# Antibody substitutions against a HicA family toxin

The target is an addiction module toxin of the HicA family, from the Patescibacteria group.

Target sequence: MPTSTPKKLLKFLEKREFYISRQSESHMILHHKTDRTKRITLPMHNKDLKPKTLNSILKQAGLSRKEFFKQK

Starting antibody Fv, numbered sequentially along each chain: VH: EVQLVESGGGLVQPGGSLRLSCAASGFTFSTYNMNWVRQAPGKGLEWVSWIDAKFGITYYADSVKGRFTISRDNAKNSLSLQMNSLRDEDTAVYYCARLSIGDTPLHMDVWGQGTTVTVSS VL: DIQMTQSPSSVSASVGDRVTITCRASQGDSEYLAWYQQKPGKAPKFLIYAASNLASGVPSRFSGSGSGTDFTLTISSLQPEDFATYYCLQEPYTTYTFGGGTKVEIK

Backbone model:
Amino acid sequence: MPTSTPKKLLKFLEKREFYISRQSESHMILHHKTDRTKRITLPMHNKDLKPKTLNSILKQAGLSRKEFFKQK
Amino acid sequence: EVQLVESGGGLVQPGGSLRLSCAASGFTFSTYNMNWVRQAPGKGLEWVSWIDAKFGITYYADSVKGRFTISRDNAKNSLSLQMNSLRDEDTAVYYCARLSIGDTPLHMDVWGQGTTVTVSS
Amino acid sequence: DIQMTQSPSSVSASVGDRVTITCRASQGDSEYLAWYQQKPGKAPKFLIYAASNLASGVPSRFSGSGSGTDFTLTISSLQPEDFATYYCLQEPYTTYTFGGGTKVEIK
Repeated sequence: MPTSTPKKLLKFLEKREFYISRQSESHMILHHKTDRTKRITLPMHNKDLKPKTLNSILKQAGLSRKEFFKQK
Repeated sequence: EVQLVESGGGLVQPGGSLRLSCAASGFTFSTYNMNWVRQAPGKGLEWVSWIDAKFGITYYADSVKGRFTISRDNAKNSLSLQMNSLRDEDTAVYYCARLSIGDTPLHMDVWGQGTTVTVSS
Repeated sequence: DIQMTQSPSSVSASVGDRVTITCRASQGDSEYLAWYQQKPGKAPKFLIYAASNLASGVPSRFSGSGSGTDFTLTISSLQPEDFATYYCLQEPYTTYTFGGGTKVEIK
């Protein structure tokens, strides 16, 4: 039910060893610095993510909702 | 054609300030991340800063953090670098450079011809 | 962050020679290494991405290779227009680090 924006999620992912490796007009591709199996496609817009999208991205990153929302 | 043109370089005393500008044309500026890269006389390239296109998130080399501020004005197709507390080691040609879009890793695919900053007593 | 060491710092060679330039990263992932060419008085030009992939329009005499922390740029048969300084760049992090450069002089 709670969600967030792509910008906030990007900042969180960067703190968790992800970096921007590629970009299109509509999406960023992030990779993990040491785990090549972790690849994230992040939408580039300023609106709230759908909750399912946020959950899917966090799952792909191997990160929890608790970690994300604790940091704010 | 894609062009980047830097301006605003000049002679300034240590401790002074200067604002560089980069005018972009021939592409959709608002979709591209932008860099400043500098080159001291007779020296190699040094990355300075970049700003992302959508979120305005900024990144800086340690050597300039707290002194330089990168910004952009997408309505004017311009990139700026506000340089404060200038030091002798900031003397360089300053280039603006565009980060690529596509399925290749990010790289600096278009460069301006540079503007010269000289910090001297 | 990452330190990049290029060698040699300069090389003098004749047209037609094979020239090899090396770049060593202090740590990190080899797959995001890029090479740039800079001619005197000009801005740098993008040459190679991901250690071995030539940018569009780059002559086939240029090649890149490497893995881990060690990378090479090779010019198989040096041409007069290849007189330039070459820089490696480690790309995969949010900040960028160039190598110190290798000046190739035509003799």

All structures and binding effects here come from computational prediction, and none is measured.

## The light-chain edge and the heavy-chain loops

What is the expected binding outcome of light-chain P92->Y + Y93->G, relative to the starting design?

Binding is likely impaired, so the starting design remains the incumbent, the best design so far. In CDR-L3, P92 originally rests against target Y19, and Y93 against target K33. The new Y92 takes over K33, while G93 only grazes those target residues. Packing also appears between heavy-chain W50 and target I20, and between light-chain E91 and target Y19. Removing a proline while adding a glycine may loosen the loop, though neither substitution can be blamed alone.

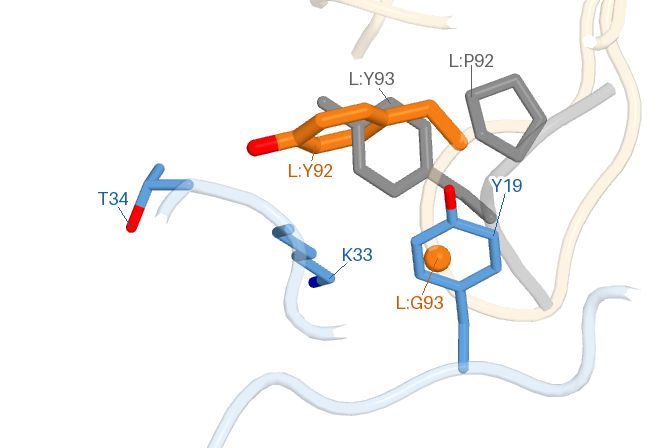
Light-chain P92->Y + Y93->G near target Y19, K33 and T34, with old side chains gray, new ones orange and target residues blue. Each close-up shows one of several predicted models, with close polar atoms joined by dashes; the discussion ignores those that don't recur across predictions.

What's the verdict on heavy-chain F55->R?

Strongly unfavourable, with much weaker predicted binding. In the incumbent, this CDR-H2 phenylalanine lies against target P6, K7 and L10 on a helix and M28 on a strand, and has a backbone hydrogen bond to K7. The arginine variant cannot be placed reliably on the target and is dropped. A charged side chain probably suits this largely nonpolar patch poorly.

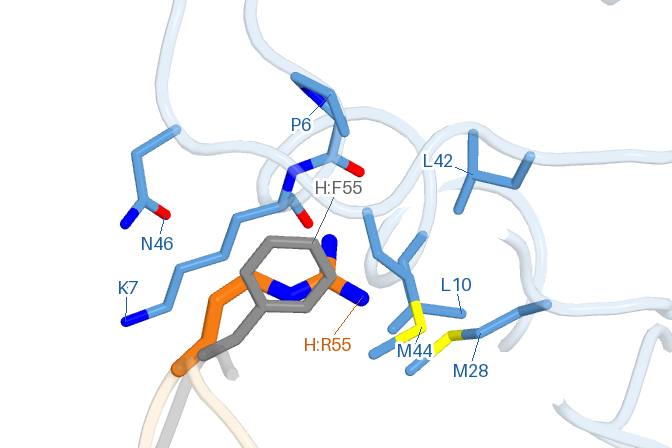
Heavy-chain F55->R, overlaid on the incumbent's pose, with target P6, K7, L10 and M28.

Does heavy-chain D103->E weaken or strengthen the antibody's grip?

Neither: the predicted grip is essentially unchanged, and D103 stays. Either residue at this CDR-H3 position makes a backbone hydrogen bond with target R22. Lengthening the side chain while keeping its charge appears to matter little.

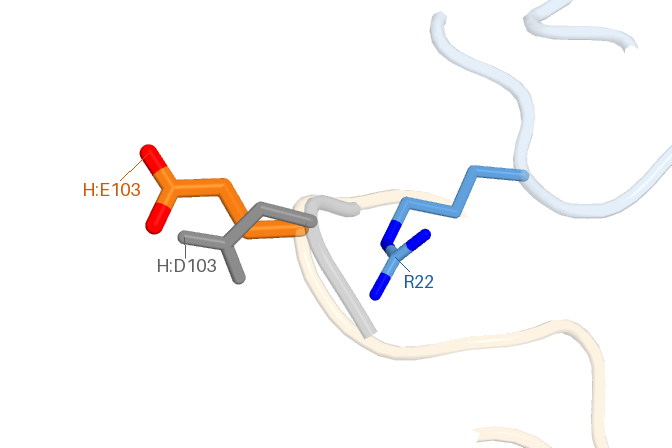
Heavy-chain D103->E beside target R22.

How is heavy-chain F55->P expected to bind compared with the incumbent?

Binding is likely much impaired, and F55 is kept. The variant has no dependable modelled position, so its contacts are unknown. Proline lacks the broad aromatic face that meets target P6, K7, L10 and M28, and its constrained backbone may also distort the loop.

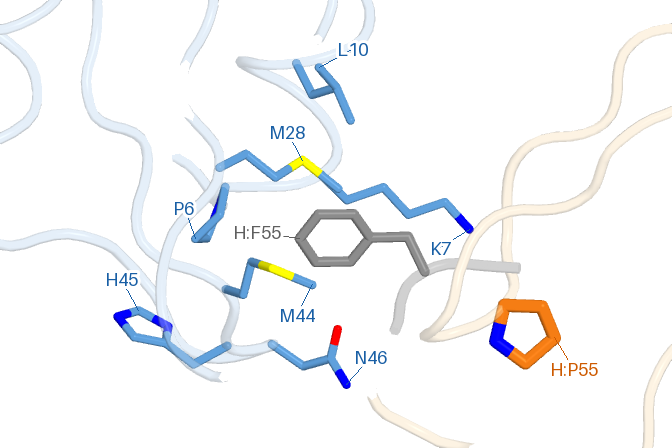
Heavy-chain F55->P, overlaid on the incumbent's pose, with target P6, K7, L10 and M28.

What's the verdict on heavy-chain Y59->R + P105->D?

Very unfavourable: predicted binding falls sharply, and the pair is discarded. Y59 in CDR-H2 touches and hydrogen-bonds to target E14, while P105 in CDR-H3 leans on target R22. The new charges look complementary to those partners, yet no convincing bound arrangement emerges. Losing the tyrosine's fit, the proline's rigidity or both could be responsible.

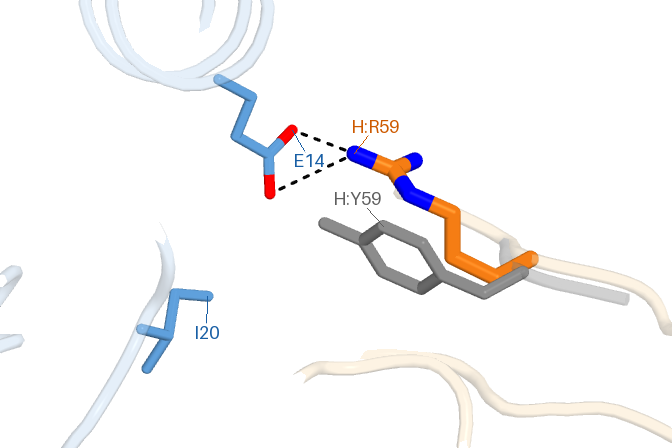
Heavy-chain Y59->R with target E14 and I20.

Does heavy-chain F55->A + light-chain E91->L tighten or loosen the hold on the target?

It loosens the predicted hold greatly, so the incumbent stands. Alanine removes the ring that covers the target helix, while E91 in CDR-L3 has no steady target contact to lose. The variant's placement is too uncertain to describe. Earlier rounds make the missing ring the likelier cause, but the leucine may contribute.

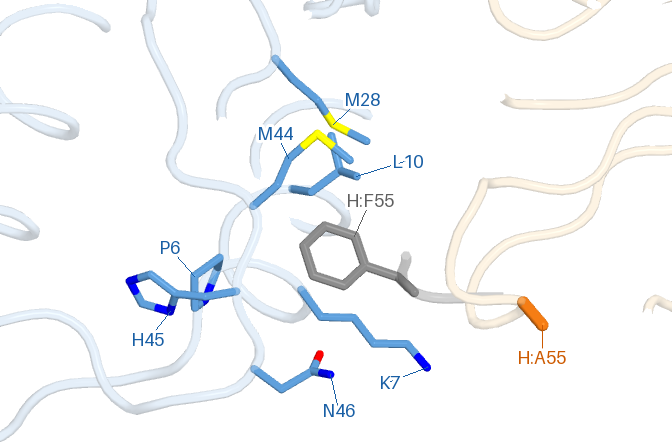
Heavy-chain F55->A, overlaid on the incumbent's pose, with target P6, K7, L10 and M28.

## CDR-L3 and the target strand

What binding outcome is expected from light-chain T94->N?

Binding is likely improved, and this variant becomes the incumbent. The threonine contacts only target Y19. Asparagine keeps that contact, reaches target I20 and hydrogen-bonds to its backbone, which suggests that an amide suits this exposed stretch of strand.

Elsewhere, heavy-chain F55 gains target M44, and light-chain Y32 bonds to target S21. Packing is lost between heavy-chain L106 and target S21, and between light-chain P92 and target Y19.

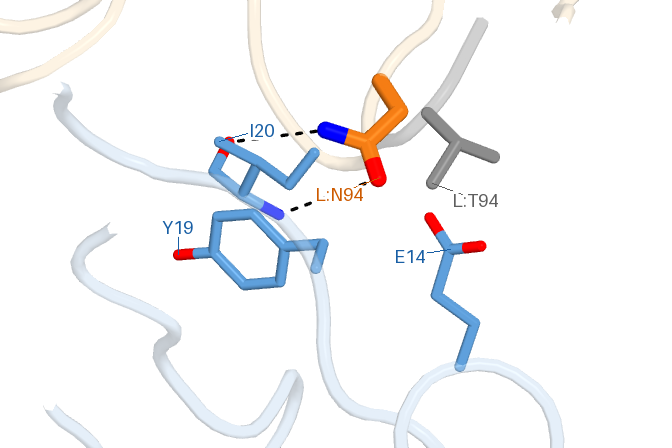
Light-chain T94->N with target E14, Y19 and I20.

What's the verdict on light-chain E91->K?

Favourable: predicted binding improves, and K91 joins N94 in the incumbent. Where glutamate has no consistent partner, lysine hydrogen-bonds to the backbone of target I20. Its amino group can donate to a backbone carbonyl, as a carboxylate cannot, which plausibly explains the gain.

Heavy-chain Y59 also meets target I20, and light-chain E31 meets target R22. In exchange, heavy-chain D52 eases off target M28, and hydrogen bonds disappear from heavy-chain L106 to target S21 and from light-chain Y32 to target Y19.

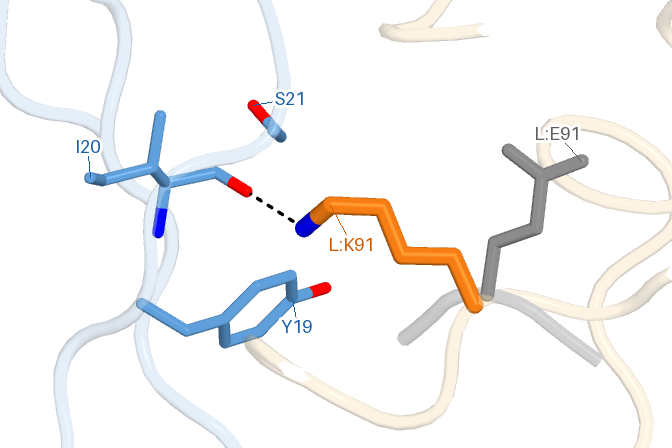
Light-chain E91->K with target Y19, I20 and S21.

## Around CDR-H2

Does heavy-chain F55->T weaken or strengthen the grip?

It weakens the predicted grip severely and is not retained. Phenylalanine sits against target P6, K7 and L10, with a backbone hydrogen bond to K7, whereas threonine merely brushes K7 and N46. Light-chain E31 also loses its packing against target R22. Together with the arginine and proline results, this points to a need for a large nonpolar side chain.

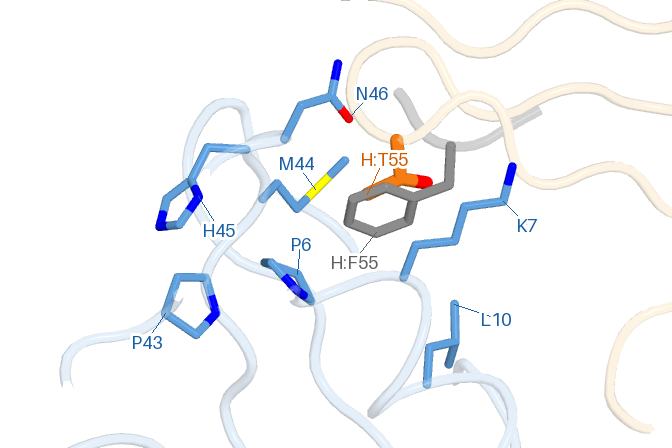
Heavy-chain F55->T with target P6, K7, L10 and N46.

How is heavy-chain N33->S + D52->L expected to compare with the incumbent?

Binding is likely improved, and both substitutions are carried forward. S33 in CDR-H1 preserves the hydrogen bond to target Q23. In CDR-H2, D52 hardly reaches target M28 and M44, but leucine settles against I20 and M44. Heavy-chain F55 trades target L10 for H45 and N46, and light-chain E31 stops packing against target R22.

Replacing a charge with a hydrocarbon beside nonpolar residues is a reasonable explanation, although the serine's share cannot be separated out.

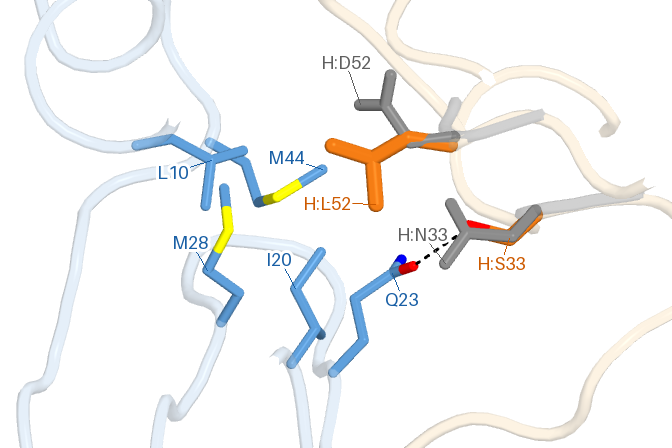
Heavy-chain N33->S + D52->L with target I20, Q23, M28 and M44.

## Along the strand and its flanks

What's the verdict on heavy-chain L106->I?

Neutral: predicted binding is about the same, and L106 stays. This CDR-H3 leucine spans target I20, S21, R22 and Q23. Isoleucine gives up I20 but forms a backbone-to-backbone hydrogen bond with S21, while light-chain Y32 gains interactions with target Y19 and S21. These changes seem to balance.

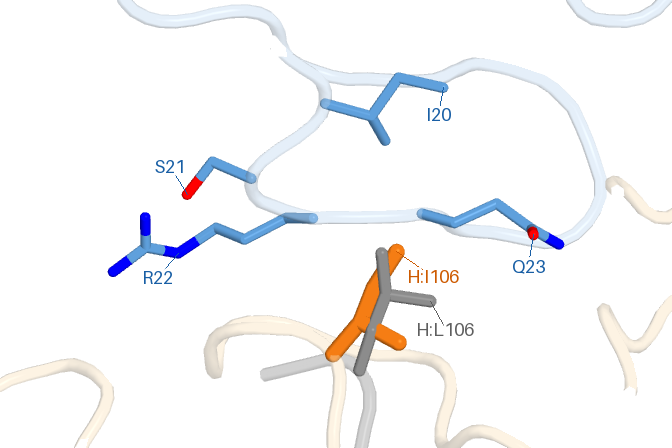
Heavy-chain L106->I with target I20, S21, R22 and Q23.

Does heavy-chain L52->I + light-chain Y93->R strengthen or weaken the hold?

It weakens the modelled hold greatly, and the pair is dropped. I52 keeps target I20 but loses M44. R93 gives up the tyrosine's contact with target Y19 and forms a salt bridge with E17, while lying against the like-charged K33. Nearby heavy-chain contacts also shift, with F55 regaining target L10 and leaving N46.

The isoleucine's different branching, the charge repulsion or both may outweigh the new salt bridge.

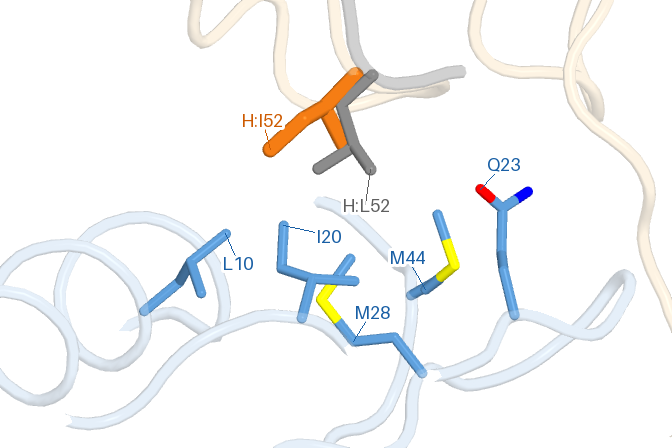
Heavy-chain L52->I with target I20, M28 and M44.

What is the expected effect of light-chain Y93->S on binding?

Binding is likely comparable, and the incumbent keeps Y93. Serine only skims target Y19 and K33, where the tyrosine makes full contact. Light-chain Y32 picks up target Y19, and heavy-chain L106 gains a backbone hydrogen bond with target S21. The ring appears dispensable, perhaps because these residues compensate.

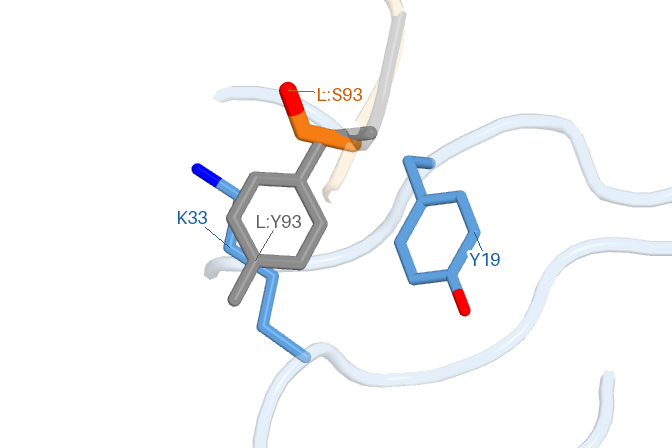
Light-chain Y93->S with target Y19 and K33.

What's the verdict on heavy-chain L106->Y + light-chain N94->D?

Neutral, with predicted binding little changed, so neither is adopted. Y106 covers the same target stretch as leucine and adds hydrogen bonds to Q23 and the S21 backbone. D94 still touches target Y19 and bonds to the I20 backbone, but the asparagine's hydrogen bond to target E14 gives way to a close approach of negative charges. A gain at one site may offset a loss at the other, or both effects may be small.

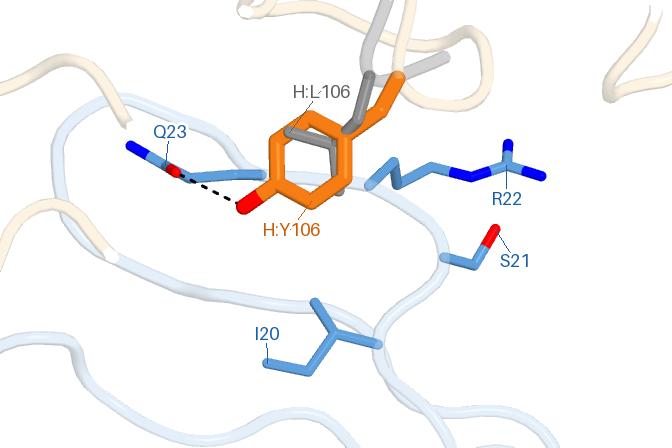
Heavy-chain L106->Y with target I20, S21, R22 and Q23.

Does light-chain Y93->W weaken or strengthen the grip?

Neither: the computed grip is essentially unchanged, and Y93 remains. Tryptophan lies against target Y19 and K33 just as tyrosine does, so the larger ring finds no new partner.

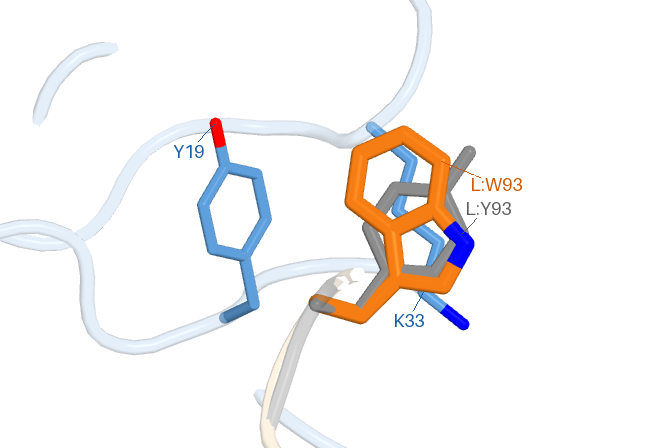
Light-chain Y93->W with target Y19 and K33.

## The whole interface

The best design carries heavy-chain N33->S + D52->L and light-chain E91->K + T94->N. It is predicted to bind far better than the starting design, and its interface is modelled with confidence.

Its sequence: VH: EVQLVESGGGLVQPGGSLRLSCAASGFTFSTYSMNWVRQAPGKGLEWVSWILAKFGITYYADSVKGRFTISRDNAKNSLSLQMNSLRDEDTAVYYCARLSIGDTPLHMDVWGQGTTVTVSS VL: DIQMTQSPSSVSASVGDRVTITCRASQGDSEYLAWYQQKPGKAPKFLIYAASNLASGVPSRFSGSGSGTDFTLTISSLQPEDFATYYCLQKPYNTYTFGGGTKVEIK

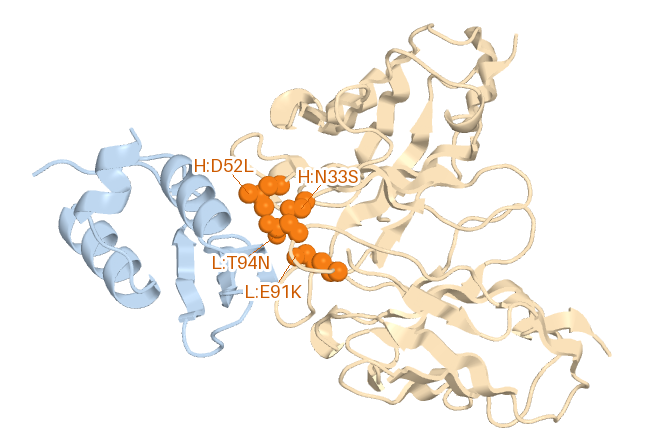
The whole complex, with the target pale blue, the antibody pale orange and side chains that differ from the start as orange spheres.

The predictions favour nonpolar packing from heavy-chain CDR-H2. Phenylalanine at 55 fits between the target helix at P6 and K7 and the patch around M28 and M44. Leucine at 52 covers target I20 and M44, and is favoured together with heavy-chain S33, which bonds to target Q23. Heavy-chain Y59 is worth keeping against target E14, though it is only replaced as part of a pair.

Along the target strand from Y19 to Q23, the predictions favour polar side chains that reach the I20 backbone, namely light-chain K91 and N94. Heavy-chain 106 accommodates several bulky side chains, and light-chain 93 accepts tyrosine, tryptophan or serine.

The clearest thing to avoid is a small, charged or proline residue at heavy-chain 55. The paired substitutions also argue for caution with isoleucine at heavy-chain 52, with loosening CDR-L3, and with adding a charge simply because an opposite one lies nearby.